Interviewer: What surface does this binder cover?

Designer: A mostly helical face of a bacterial XXXCH domain-containing protein, where acidic side chains lie among hydrophobic ones. The binder is a nanobody. All the structures and outcomes we discuss are computed predictions, and none comes from an assay.

Interviewer: The target sequence is: MDFQTLKGNMDEVFERILDKTNHGEQPELKDAQEFVRLCRLLHMQASEEWAAEAEDFAHLAEKFLQVLKEDDLQESIVIVESLDAAKDYCHRMFSL

The starting nanobody is: QVQLVESGGGLVQAGGSLRLSCAASGSSISIGDSGWYRQAPGKQRELVAAISVLRRTNYADSVKGRFTISRDNAKNTVYLQMNSLKPGDTAVYYCNLARIYRGQLEEYWGQGTQVTVSS

Predicted structure:
């Protein structure tokens, strides 16, 4: 999967997740699973410049999935907001 | 219930080292920003070091090169390694966890641990 396709797929899945949490609703488990899969692919493609950030981002996504499976909606919402902020940071710092 | 418990403070001679620990419960430290603050008597609380969810660090100018913040997600613990300590580092050190919940800043604080650096 090329980088632009990967990024587009990640954006689409994350927008569905964020929309749910913005309304105080539980995200779909299938979307969380897909997002984690895509974050792992992103880490595999990351250059040395941002590989450490991509790894930490993937670990945060894995934590989101774990918390979602535990049915902790508040913690899930917090993690999604942290993922959103981390995504914005990576866009600013690495032009991703 | 989010709780932060600091440990590792004490009395040390100038030039010495201490490692502070902040054990978190009720929430993962990996999902928010963590930091160490300090407050000396009669002074305002000041940021010492912070670590983001992507492990980016930030330090007060007065401690750069001497202090190192780190995070162990498996132990749910944030550390502050303090080297080359000076009497001016004497303070109560507080751990902080900060996160956003539905657009609102949520902050949690420990009770603090005393660090005293003697001449």
């Amino acid at each position: 999967m090329d980088f632009q396709t990967l990024k587009g797929n990640m954006d689409e899945v994350f927008e569905r997740i964020l929309d749910k949490t913005n309304h105080g609703e539980q995200p779909e488990l299938k979307d969380a699973q897909e997002f984690v899969r895509l974050c792992r692919l992103l880490h595999m493609q990351a250059s040395e410049e941002w590989a450490a950030e991509a790894e930490d981002f993937a670990h945060l996504a894995e934590k989101f999935l774990q918390v979602l499976k535990e049915d902790d909606l508040q913690e899930s919402i917090v993690i999604v907001e942290s993922l959103d902020a981390a995504k914005d940071y990576c866009h600013r710092m690495f032009s991703l | 219930q989010v709780q932060l418990v600091e440990s590792g403070g004490g009395l040390v001679q100038a030039g010495g080292s201490l490692r502070l620990s902040c054990a978190a419960s009720g929430s993962s430290i990996s999902i928010g920003d963590s930091g160490w603050y300090r407050q000396a008597p009669g002074k305002q609380r000041e940021l010492v070091a912070a670590i983001s969810v992507l492990r980016r660090t930030n330090y007060a100018d007065s401690v750069k090169g001497r202090f190192t913040i780190s995070r162990d997600n498996a132990k749910n613990t944030v550390y502050l390694q303090m080297n080359s300590l000076k009497p001016g580092d004497t303070a109560v050190y507080y751990c902080n966890l900060a996160r956003i919940y539905r657009g609102q800043l949520e902050e949690y604080w420990g009770q603090g641990t005393q660090v005293t650096v003697s001449s």

Numbering runs sequentially along each chain, without an antibody scheme. So if I introduce Y101Q in CDR3, does predicted binding go down?

Designer: Yes, sharply. Y101 rests against the target's Q74, I77 and V78, whereas the glutamine variant has no reliable bound pose. That patch may need the broad aromatic ring. The starting design remains the running best.

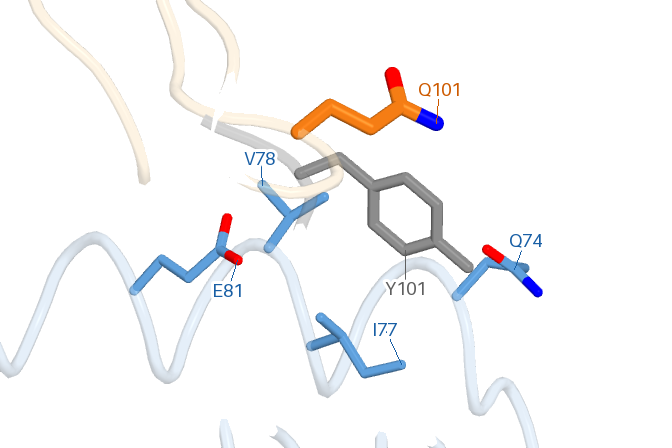
Y101Q beside target Q74, I77, V78 and E81, with the old side chain gray, the new one orange and target residues blue. Dashes in these pictures mark polar contacts in a single prediction; a bond that most other predictions lack is treated as absent in the text.

Interviewer: Would R56I in CDR2 help or hurt the interaction?

Designer: Help, by prediction, and it joins the running best. Arginine forms a salt bridge with target E53, and both hydrogen-bonds to and lies against target Y89. Isoleucine keeps only the packing, and binder L54 loses touch with Y89. Perhaps a compact hydrophobic group suits that ring well enough to outweigh the lost polar bonds.

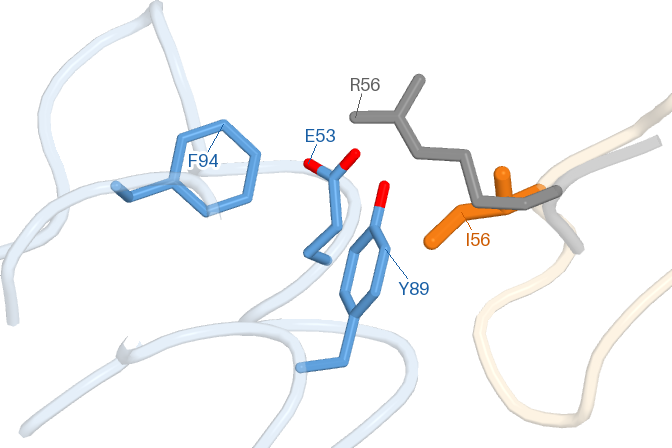
R56I with target E53, Y89 and F94.

Interviewer: Does I31Y in CDR1 push affinity up or down?

Designer: Predicted affinity goes far down. Isoleucine contacts target E75, V78 and I79, with a backbone hydrogen bond to S82. Tyrosine keeps these, reaches target K63 and hydrogen-bonds to E75. However, binder S27 and R99 lose their bonds to E75, and binder V53 leaves target L60. The bulky ring seems to unsettle its surroundings.

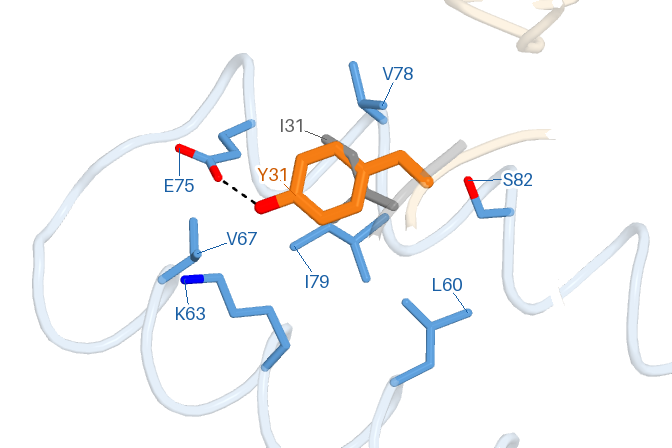
I31Y among target L60, K63, E75, V78, I79 and S82.

Interviewer: With L54I in CDR2, would you call the binder stronger or weaker?

Designer: Stronger, as modelled, so this change is carried forward. Both isomers sit against target E53, D56, F57 and A86. Next door, binder R55 gains contact with target A52 and a salt bridge to E55, while binder S27 loses its hydrogen bond to target E75. Branching nearer the backbone may settle the loop more favorably.

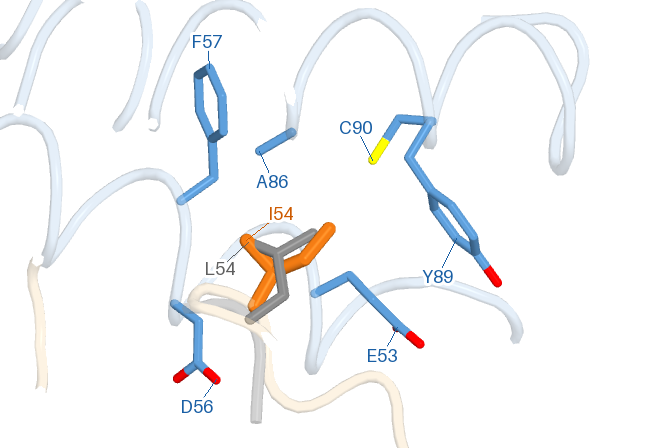
L54I against target E53, D56, F57 and A86.

Interviewer: If I introduce S30V in CDR1, does binding drop?

Designer: Yes, a large drop is predicted. Serine only grazes target L60 and K63, while valine packs against K63. That added contact doesn't explain the loss.

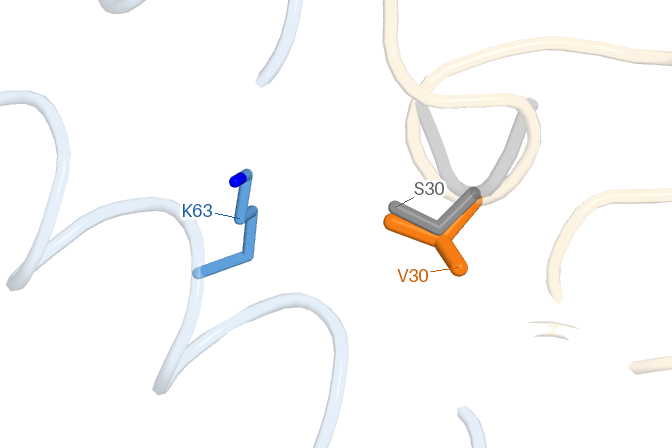
S30V next to target K63.

Interviewer: Would R102S in CDR3 help or hurt?

Designer: It is expected to hurt badly. Arginine leans on target I77 and makes a backbone hydrogen bond to E81. Serine scarcely reaches either, though this variant alone can't tell us whether those losses are the cause.

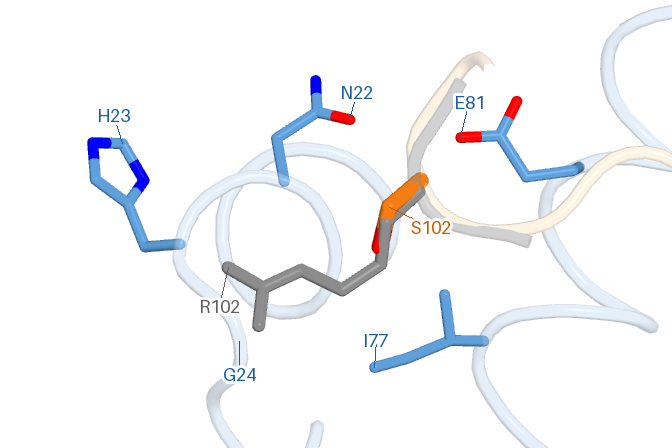
R102S near target N22, H23, G24, I77 and E81.

Interviewer: What's your view of Y101D in CDR3: affinity up or down?

Designer: Steeply down, in the prediction. Aspartate hydrogen-bonds to target Q74 and still touches V78, but gives up the ring's packing on Q74 and I77. As with glutamine, a smaller polar group appears a poor substitute, and negative charge may be unwelcome on this acidic face.

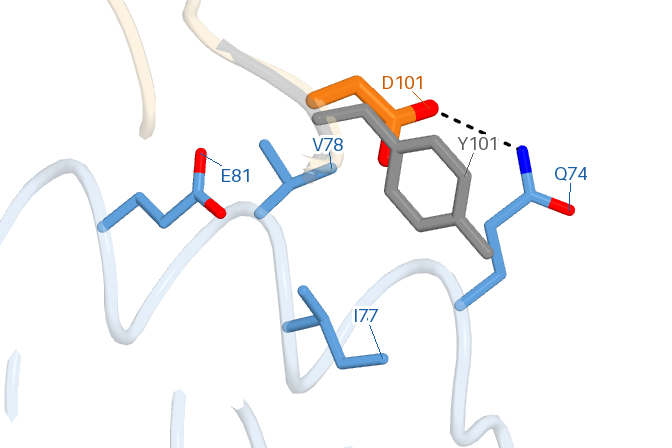
Y101D with target Q74, I77, V78 and E81.

Interviewer: Would G32L in CDR1 make a stronger or weaker binder?

Designer: A much weaker one, by computation. Glycine just brushes target S82, and with leucine the nanobody cannot be placed with confidence. There may be no room for a side chain, or the loop may need glycine's flexibility.

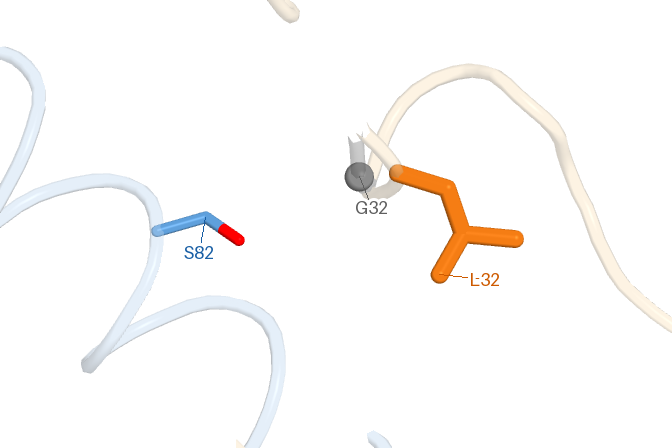
G32L near target S82, with the variant laid onto the earlier design's pose.

Interviewer: So if I put R102G into CDR3, does binding go down?

Designer: Yes, predicted binding falls a long way. Glycine retains the backbone hydrogen bond to target E81 but loses contact with I77. That bond alone is apparently not enough, which suggests a role for the arginine side chain.

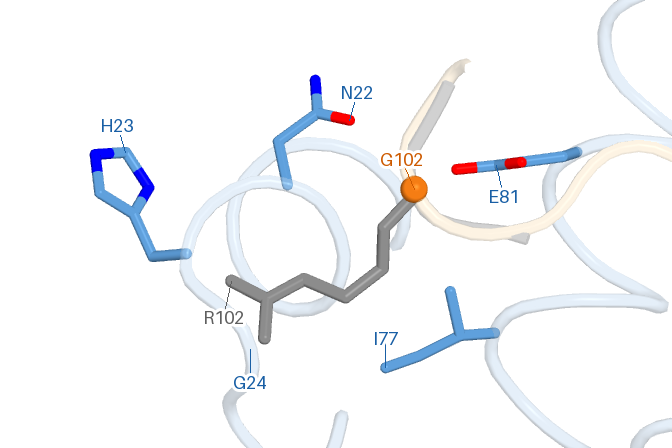
R102G beside target N22, H23, G24, I77 and E81.

Interviewer: Does V53L in CDR2 help or hurt?

Designer: It hurts the modelled interaction greatly. Valine sits against target L60, while leucine yields no trustworthy pose. I infer a snug site that cannot take a longer side chain.

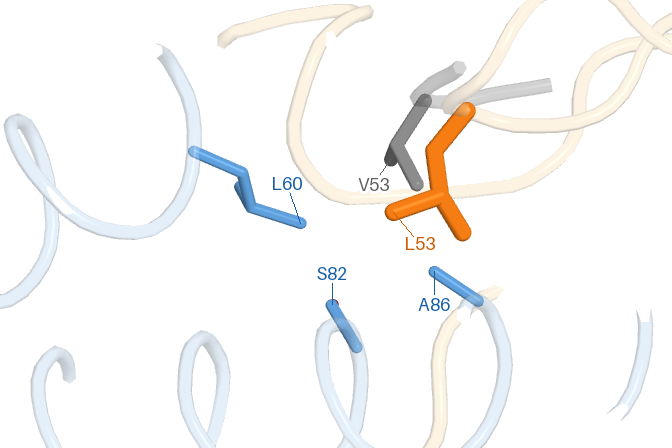
V53L with target L60, S82 and A86.

Interviewer: Which way does I100P in CDR3 push affinity?

Designer: Up, according to the prediction, and it enters the running best. Isoleucine contacts target E81. Proline touches both E81 and S82, and binder Y101 gains a backbone hydrogen bond to E81. Proline restricts the backbone, so it may hold the loop in a shape that fits this helix.

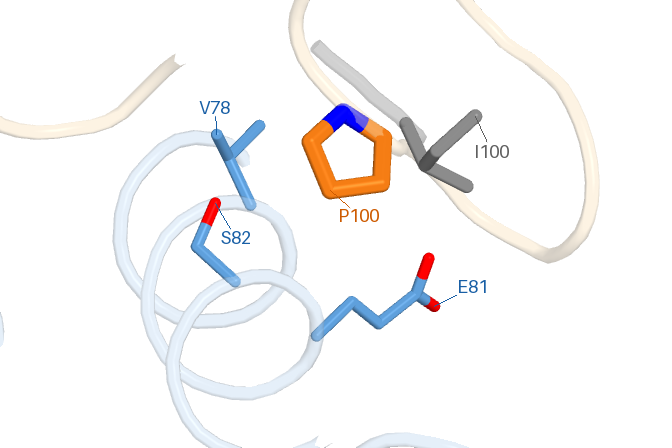
I100P against target V78, E81 and S82.

Interviewer: If R102N is made in CDR3, is the result stronger or weaker?

Designer: Far weaker, as computed. In this running best, arginine's only clear contact is its backbone hydrogen bond to target E81, yet asparagine leaves the pose uncertain. The contacts don't account for that. Positive charge near an acidic surface might, since serine, glycine and asparagine all remove it.

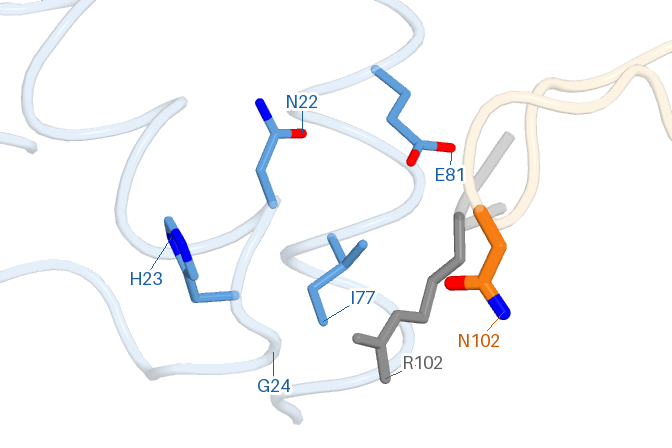
R102N near target N22, H23, G24, I77 and E81.

Interviewer: If I introduce V53L in CDR2 now, with P100 in place, does binding go down?

Designer: Yes, the predicted loss is again large. Valine's contact with target L60 gives way to no dependable pose, so the altered CDR3 doesn't seem to make leucine any easier to accommodate.

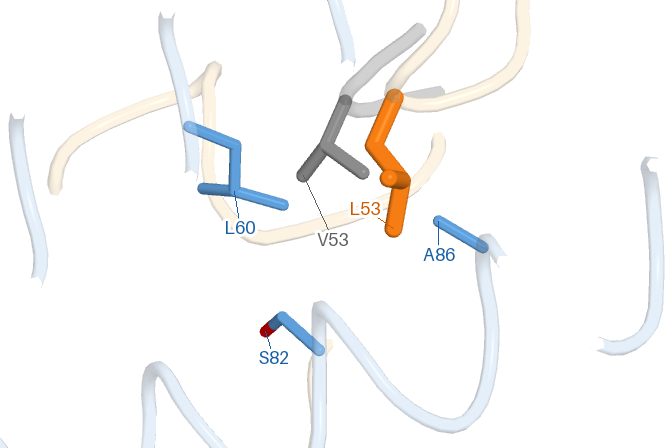
V53L beside target L60, S82 and A86.

Interviewer: Would I31A in CDR1 help or hurt?

Designer: Hurt, the prediction says. Alanine keeps the backbone hydrogen bond to target S82 but loses isoleucine's packing against L60, V78 and I79. Binder S28 and N73 pick up contacts with target K63 and H59, respectively, apparently too little to repay uncovering that hydrophobic patch.

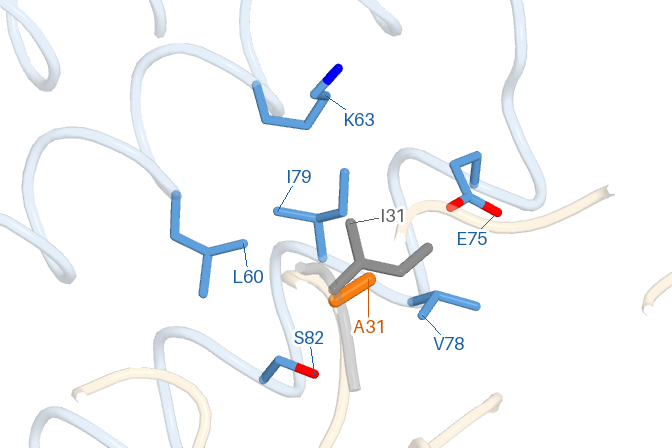
I31A among target L60, K63, V78, I79 and S82.

Interviewer: In your opinion, does R99N in CDR3 move affinity up or down?

Designer: Computed affinity goes down heavily. Arginine makes a salt bridge with target E75 and lies along V78, and no convincing pose emerges with asparagine. Being short and neutral, it probably cannot do either job.

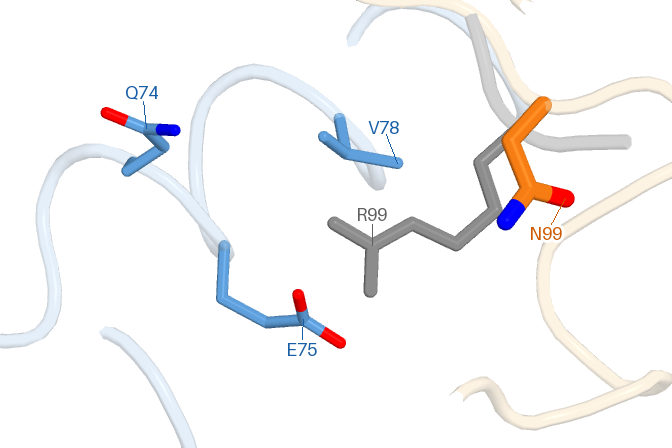
R99N with target Q74, E75 and V78.

Interviewer: Would you call the CDR3 variant Y101G stronger or weaker?

Designer: It is predicted to be much weaker. Tyrosine covers target Q74, I77 and V78 and bonds through the backbone to E81. With glycine, the binding arrangement is unresolved. Together with glutamine and aspartate, this points to the ring as an anchor.

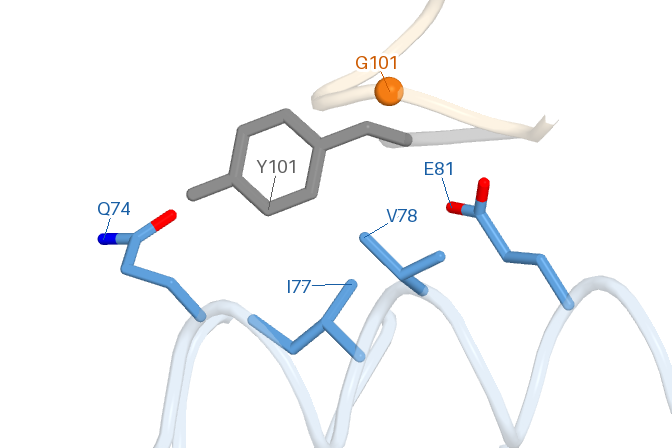
Y101G beside target Q74, I77, V78 and E81.

Interviewer: And if I introduce G103S in CDR3, does binding fall?

Designer: Yes, modelled binding falls sharply. Both residues only skim target E81, so the contacts offer no explanation. The loop may need a backbone turn that glycine adopts more easily.

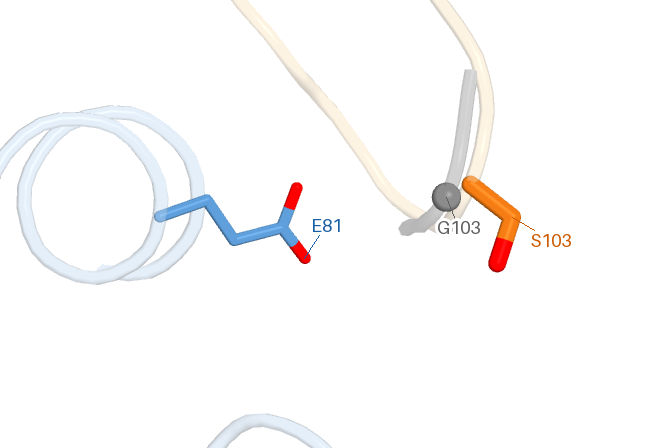
G103S next to target E81.

Interviewer: Would I31V in CDR1 help or hurt?

Designer: Neither, really: predicted binding is about the same, and the running best keeps isoleucine. Valine loses target L60 but retains V78, I79 and the backbone hydrogen bond to S82. A medium, branched hydrophobic residue seems sufficient, with alanine too small and tyrosine too large.

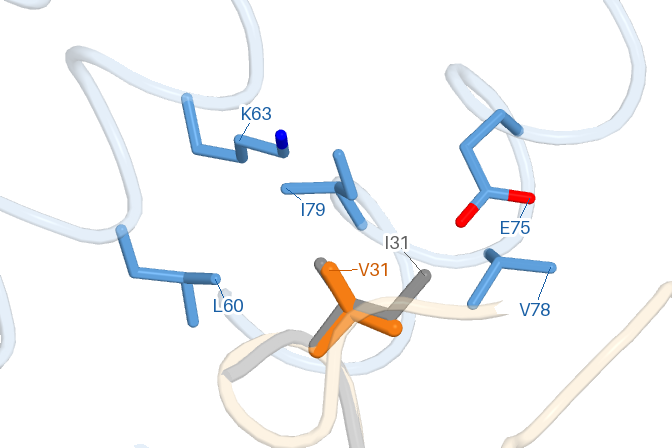
I31V among target L60, K63, E75, V78 and I79.

Interviewer: Which design comes out best overall?

Designer: The one carrying L54I, R56I and I100P. It has a confidently modelled interface and is predicted to bind far better than the start. Its sequence is: QVQLVESGGGLVQAGGSLRLSCAASGSSISIGDSGWYRQAPGKQRELVAAISVIRITNYADSVKGRFTISRDNAKNTVYLQMNSLKPGDTAVYYCNLARPYRGQLEEYWGQGTQVTVSS

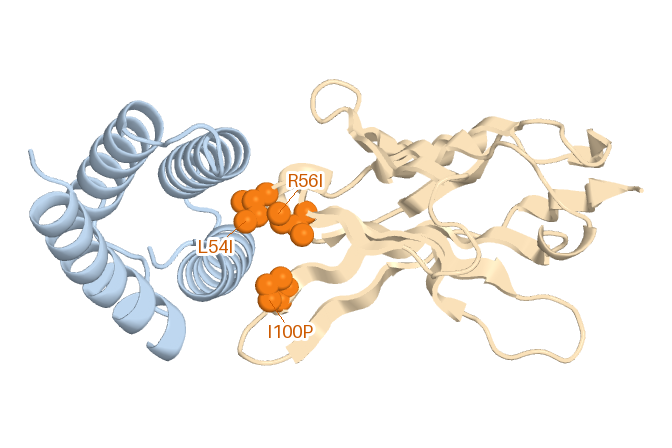
The whole final complex, with the target pale blue, the binder pale orange and the side chains changed by L54I, R56I and I100P as orange spheres.

Interviewer: So what does this target want from a binder?

Designer: The predictions favor closely fitted hydrophobic side chains supported by positive charges. In CDR1, that means isoleucine or valine at 31, over target V78 and I79. In CDR2, they favor side chains that branch near the backbone: valine at 53 on target L60, isoleucine at 54 against target F57 and A86, and isoleucine at 56 on target Y89. In CDR3, they favor proline at 100 beside target E81 and S82, and tyrosine at 101 across target Q74, I77 and V78.

As for charge, they favor keeping binder R99 paired with target E75, and binder R102 near target E81. Binder R55 also forms salt bridges with target E55 and D56, and the nanobody's framework R71 with D56, although no variant tests those two arginines.

The predictions argue against extra bulk at binder positions 30, 32, 53 and 103, a very large or very small residue at 31, and giving up the ring at 101 or the arginines at 99 and 102. Contacts alone are an imperfect guide: tyrosine at 31 adds a hydrogen bond and predicted binding falls, while isoleucine at 56 gives up a salt bridge and predicted binding rises.